Nanobody substitutions against a TfoX C-terminal domain protein

The starting design was a 119-residue nanobody seated across a loop and the adjoining helices of a TfoX C-terminal domain-containing protein from Elstera cyanobacteriorum.

Target sequence: MDDLAQALNLGPRTAARLREVGIETFDQLAEVGAVDAWHRLRFRFGPAVTRTALYALAGALGGYPWQHLPDALKADLDAVAQKGRDAS

Starting design: QVQLQESGGGLVQAGGSLRLSCAASGTISRIYISGWYRQAPGKQREWVAGISSDGKANYADFVKGRFTISRDNAKNTVFLQMNSLKPEDTAVYYCNRLFIDDDRLQVPWGKGTQVTVSS

The two are predicted to dock like this:
Amino acid sequence: MDDLAQALNLGPRTAARLREVGIETFDQLAEVGAVDAWHRLRFRFGPAVTRTALYALAGALGGYPWQHLPDALKADLDAVAQKGRDAS
Amino acid sequence: QVQLQESGGGLVQAGGSLRLSCAASGTISRIYISGWYRQAPGKQREWVAGISSDGKANYADFVKGRFTISRDNAKNTVFLQMNSLKPEDTAVYYCNRLFIDDDRLQVPWGKGTQVTVSS
């Protein structure tokens, strides 16, 4: 049973994609972190993985619906995701 | 560095109330989200409620007005007021915080507090 498909902000399609990149459980997602998980998804699935997926992953870990994340958090997530690209 | 401590769990009869607290210690940058999750034995961890830095709360559908999340910014503490408790609310309740520190996303978790609701 895939517990990521039942997680906040996530569904069966996102859970399946996370499994393809080695993330099968909520604990594994928490260990990897939202930004790194998002980078794995973008590498595997390309530009179809948008910033909405980044916000969904962050909200799933932090406990908040992605549609209502504070704008300041979205901006900071964007900056962290960009720096991770440059540093990798 | 950031440590979270839940308290307020215990044994309560169905229909009763409990108030959970989640105190944060350590050096904390701006906290964006604080959340509560729960996990019953043999079940997956599920989201219960979250509160944003601007005080806006959101709840899982199963809460149905029975729980209220709130915070005291001066004490860096988040609360979950649980009313009209049911046996199916029995679980370990975990809190977390989401913030960004040193250009990294941080989501520390507490160790959890047991809530047991007897029928």

With each chain numbered sequentially, not by an antibody scheme, binder Ile33, Tyr37, Trp47, Asn58, Asn96 and Leu98 surrounded the target stretch from Leu61 to Pro65. Binder Arg30, Tyr32 and Ile100 met the helix bearing target Asp76. Every structure and binding effect here came from computation, not experiment. Each variant was built on and compared with the best design so far, called the template.

1. Per the model, changing tyrosine 32 to leucine and serine 53 to tryptophan probably impaired recognition of the target. In CDR1, Tyr32 had rested against target Ala72 and Leu73 and hydrogen-bonded to Asp76. The shorter leucine, lacking a hydroxyl, held none of these contacts, and Trp53 in CDR2 found no lasting partner.

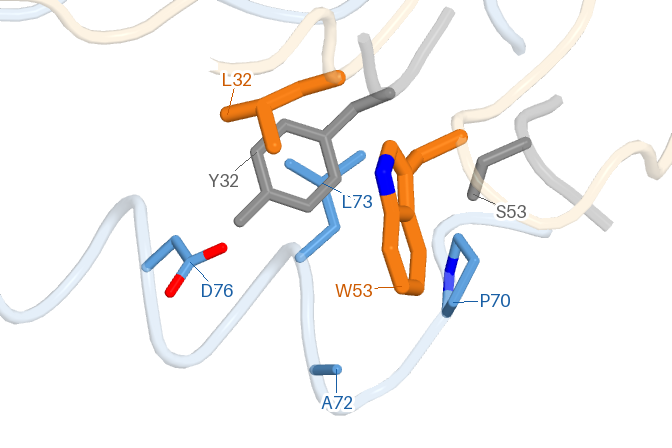
Tyrosine 32 to leucine and serine 53 to tryptophan, with old side chains gray, new ones orange, and target Pro70, Ala72, Leu73 and Asp76 blue. These views use one predicted model apiece and draw its polar contacts as dashes; the text follows the consensus of the predictions, so the two can differ.

2. The predicted effect on affinity of isoleucine 33 to glutamine with leucine 98 to valine was strongly detrimental. Gln33 hydrogen-bonded to target Tyr64 but left Gly62 and Leu73, while Val98 in CDR3 lost target Ala58 and Gly62 and only grazed Leu73. This patch seemed to need more hydrophobic bulk.

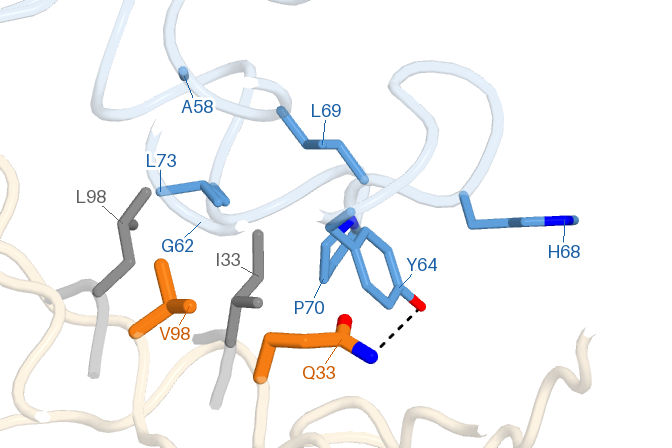
Isoleucine 33 to glutamine and leucine 98 to valine, near target Gly62, Tyr64 and Leu73.

3. With tyrosine 32 changed to methionine and glycine 35 to alanine, the modelled interaction was undermined. Met32 still lay against target Ala72 and Leu73 but lost the Asp76 hydrogen bond, suggesting that the hydroxyl mattered. Ala35 placed a methyl against target Gly63 and may have shared the blame.

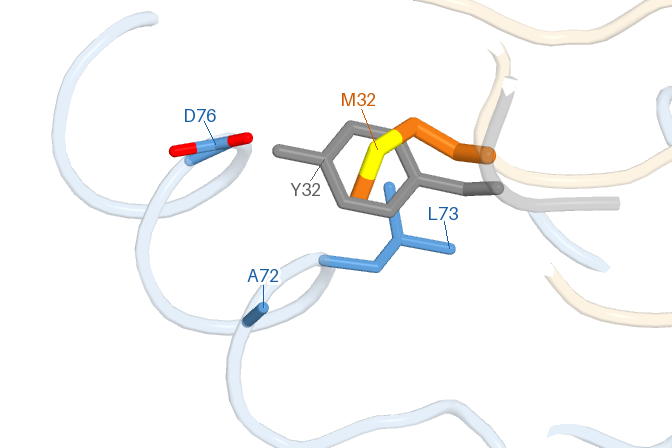
Tyrosine 32 to methionine, beside target Ala72, Leu73 and Asp76.

4. According to the model, asparagine 96 to lysine and valine 107 to threonine probably weakened recognition. Both new CDR3 residues touched target Leu61, but the hydrogen bond from binder Asn96 to that residue's backbone disappeared, a plausible cause.

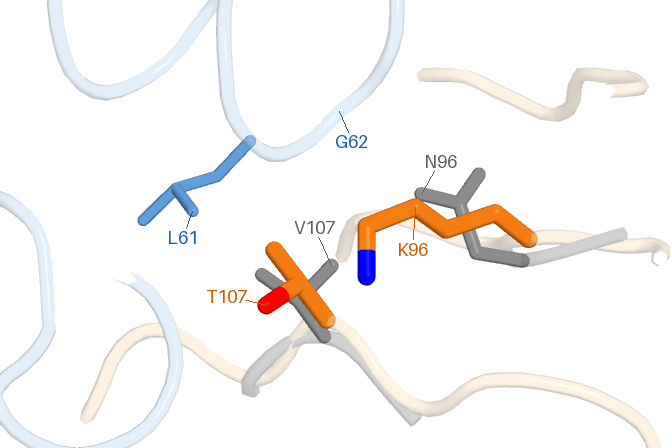
Asparagine 96 to lysine and valine 107 to threonine, beside target Leu61 and Gly62.

5. For glycine 35 to leucine with glycine 50 to lysine, the expected effect on affinity was severely detrimental. The variant could not be placed reliably on the target. Both glycines had lain close to target Gly62 through Tyr64, so large side chains may not have fitted.

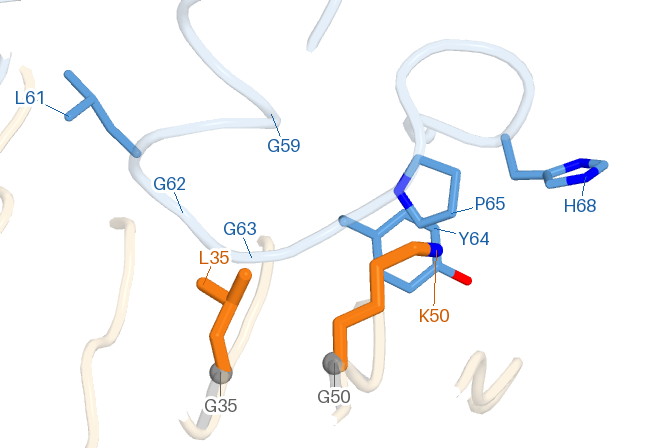
Glycine 35 to leucine and glycine 50 to lysine, overlaid on the template's pose near target Gly62, Gly63 and Tyr64.

6. Due to arginine 30 to lysine and serine 52 to phenylalanine, the computed interaction was greatly undermined. Lys30 kept the positive charge but not the salt bridge to target Asp76. Phe52 in CDR2 met target Tyr64 and Pro70 as serine had, and its bulk may explain why framework contacts with target Asp3 and Phe26 were lost.

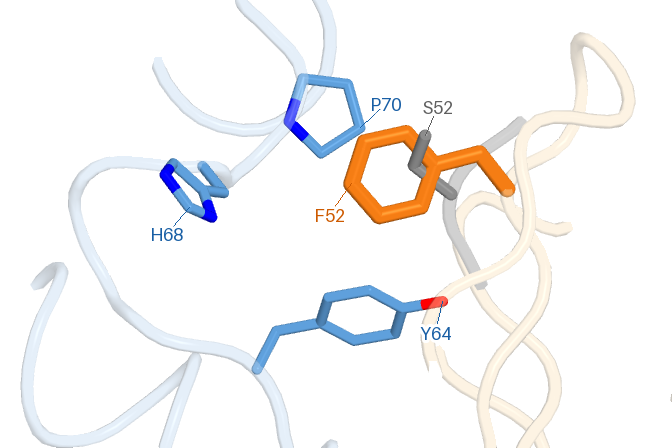
Serine 52 to phenylalanine, with target Tyr64, His68 and Pro70.

7. Per the model, serine 34 to threonine and asparagine 96 to arginine probably left recognition intact. Thr34 remained marginal to the interface, while Arg96 preserved the hydrogen bond to the target Leu61 backbone, which may be why it was tolerated. The template stayed unchanged.

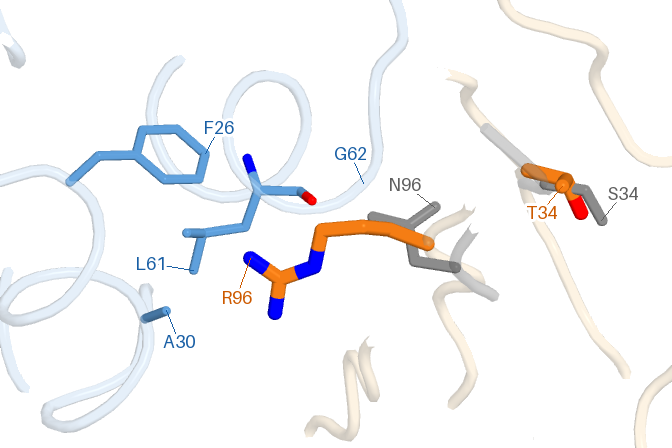
Serine 34 to threonine and asparagine 96 to arginine, near target Phe26, Leu61 and Gly62.

8. The modelled effect on affinity of serine 53 to histidine with asparagine 96 to tryptophan was detrimental. His53 reached target Pro70, and Trp96 lay against target Gly62 and Tyr64. This packing apparently did not repay the loss of hydrogen bonds from binder Asn96 and Tyr37 to the target backbone at Leu61 and Ala60.

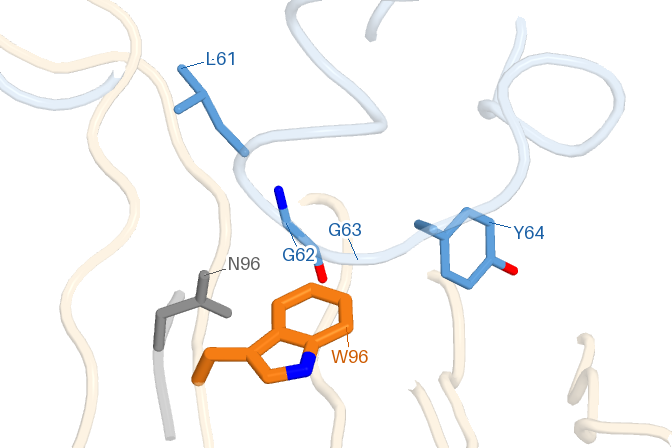
Asparagine 96 to tryptophan, beside target Leu61 through Tyr64.

9. With glycine 35 changed to proline and serine 52 to arginine, the predicted interaction was weakened. Pro35 only brushed the target loop, and Arg52 kept target Pro70 but lost Tyr64. Binder Tyr37 also parted from target Phe26 and Ala60, suggesting disturbed seating.

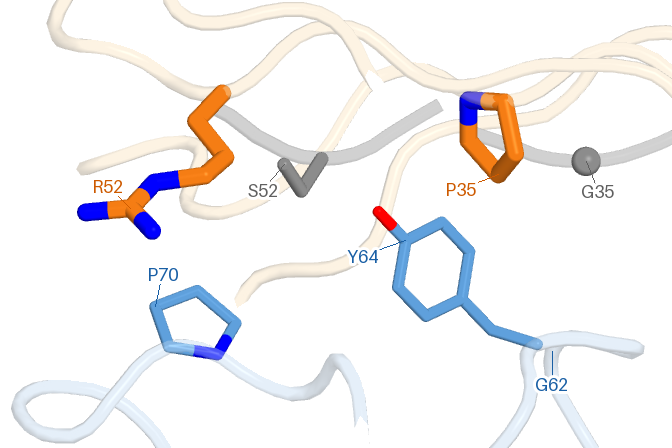
Glycine 35 to proline and serine 52 to arginine, with target Gly62, Tyr64 and Pro70.

10. In the model, isoleucine 51 to tyrosine and asparagine 96 to glutamate probably impaired recognition. Position 51 hardly engaged the target either way. Glu96 still touched target Gly62 but lost the Leu61 backbone hydrogen bond, consistent with a carboxylate being unable to donate one.

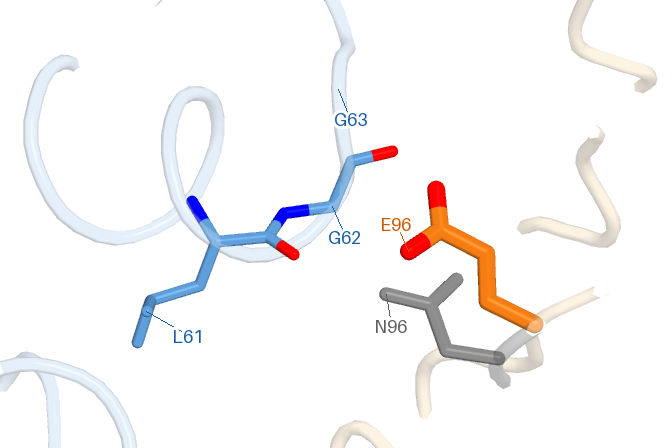
Asparagine 96 to glutamate, beside target Leu61, Gly62 and Gly63.

11. For lysine 56 to tyrosine with aspartate 103 to asparagine, the computed effect on affinity was detrimental. Tyr56 retained a main-chain hydrogen bond to target Tyr64, but neutral Asn103 in CDR3 gave up the salt bridge to target Lys83. Binder Asn58 also lost its hydrogen bond to target Tyr64, leaving the cause uncertain.

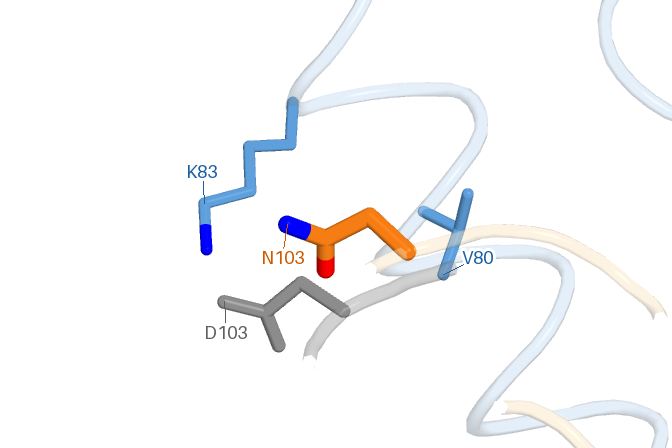
Aspartate 103 to asparagine, near target Val80 and Lys83.

12. Due to asparagine 58 to histidine and aspartate 103 to glycine, the modelled interaction was reinforced. In CDR2, His58 gave up the hydrogen bond to target Tyr64 but spread its ring across Tyr64, Pro65 and now His68. Binder Gly35 gained a backbone hydrogen bond with target Gly62. Gly103 abandoned target Lys83, so that salt bridge appeared dispensable. This variant became the template.

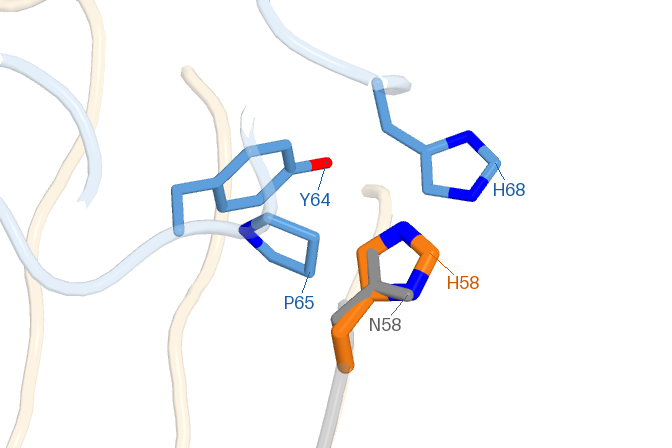
Asparagine 58 to histidine, with target Tyr64, Pro65 and His68.

13. Per the model, glycine 50 to isoleucine and isoleucine 51 to leucine probably impaired recognition severely. Ile50 pressed against target Tyr64 and His68, while Leu51 made no stable contact. Hydrogen bonds from binder Gly35 and Tyr37 to target Gly62 and Ala60 vanished, as though bulk at position 50 propped the surfaces apart.

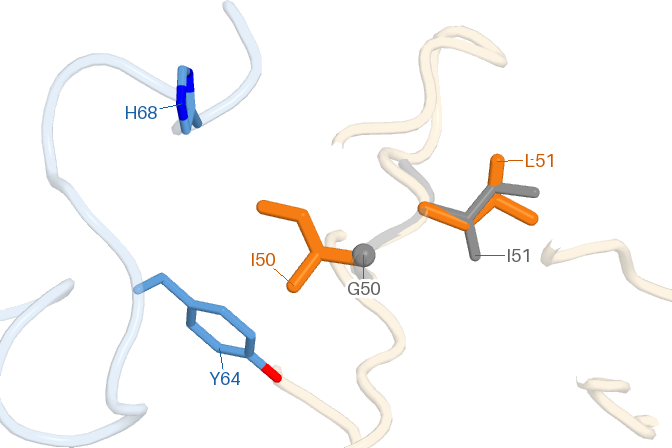
Glycine 50 to isoleucine and isoleucine 51 to leucine, near target Tyr64 and His68, with the template overlaid on the new pose.

14. The expected effect on affinity of histidine 58 to leucine with leucine 105 to isoleucine was strongly detrimental. Leu58 touched the same target residues as histidine, and Ile105 in CDR3 added target Val80 to Val35 and Leu77. The contacts did not explain the decline.

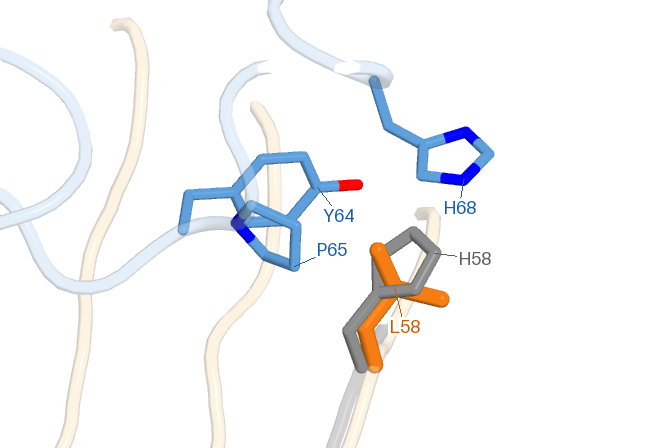
Histidine 58 to leucine, with target Tyr64, Pro65 and His68.

15. With isoleucine 33 changed to leucine and leucine 98 to phenylalanine, the predicted interaction was reinforced. The nanobody shifted, and both positions left target Leu73. Leu33 now met target Tyr64, Leu69 and Pro70, while Phe98 covered target Gly59, Gly62 and Tyr64, its flat ring plausibly suiting backbone exposed by the glycines. Binder Tyr37 left target Phe26 and Ala60 and hydrogen-bonded to the Gly62 backbone. Both substitutions joined the template.

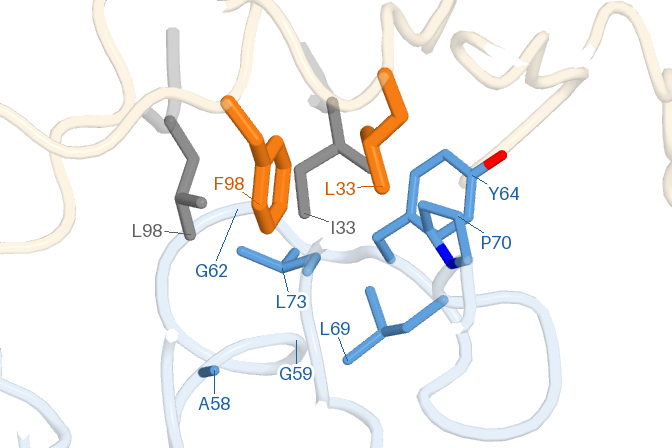
Isoleucine 33 to leucine and leucine 98 to phenylalanine, among target Gly59, Gly62, Tyr64, Leu69 and Pro70.

16. According to the model, tyrosine 32 to tryptophan and histidine 58 to tryptophan probably weakened recognition. His58 had by now rested only on target His68, and Trp58 added Pro65 and a hydrogen bond to Tyr64. However, the nanobody moved, Trp32 held no lasting contact, and binder Arg30 lost its salt bridge. Releasing target Asp76 at both positions likely outweighed the gains.

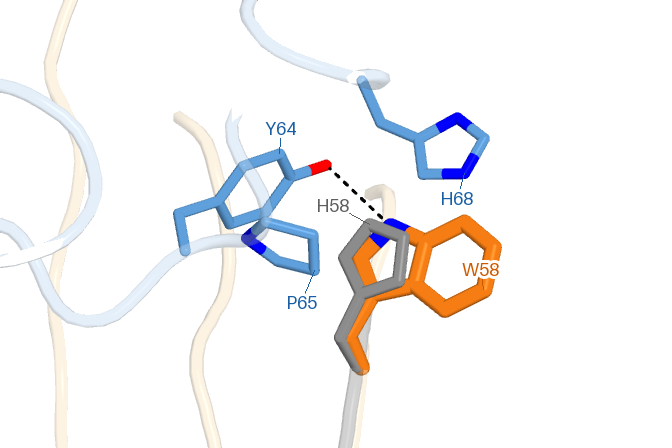
Histidine 58 to tryptophan, near target Tyr64, Pro65 and His68, with the template overlaid on the new pose.

The best design was variant 15, carrying Leu33, His58, Phe98 and Gly103. It was predicted to bind far better than the starting design, with a confidently modelled interface.

Final design: QVQLQESGGGLVQAGGSLRLSCAASGTISRIYLSGWYRQAPGKQREWVAGISSDGKAHYADFVKGRFTISRDNAKNTVFLQMNSLKPEDTAVYYCNRFFIDDGRLQVPWGKGTQVTVSS

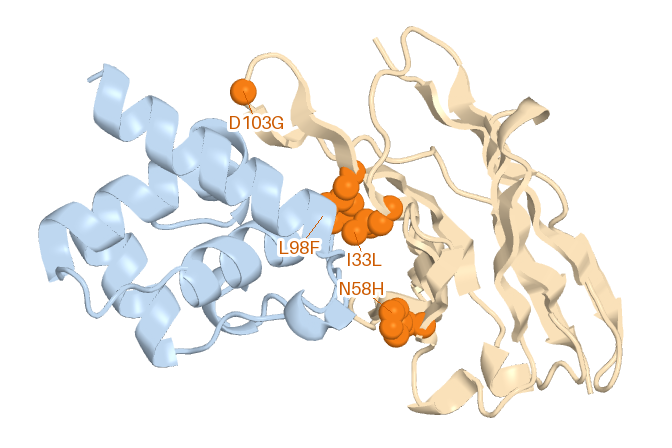
The final complex, with the target pale blue, the binder pale orange and side chains differing from the start as orange spheres.

Because substitutions came in pairs, preferences at single positions remained inferences. The predictions favored hydrophobic cover around target Gly62 and Tyr64, supplied by leucine at binder position 33 and phenylalanine at 98, alongside framework Tyr37 and Trp47. They favored histidine at 58 against target His68, accompanied by glycine at 103, and binder Arg30 and Tyr32 as the salt-bridge and hydrogen-bond partners of target Asp76. Binder position 96 fared best with a donor that reached the target backbone, either asparagine or, on the starting template, arginine.

The predictions disfavored variants that replaced binder Tyr32, added side chains at Gly35 or Gly50, enlarged Ser52 or Ser53, or paired a polar residue at 33 with a smaller one at 98. Overall, they favored a close fit over the target's glycine-rich turn with the polar anchors kept engaged.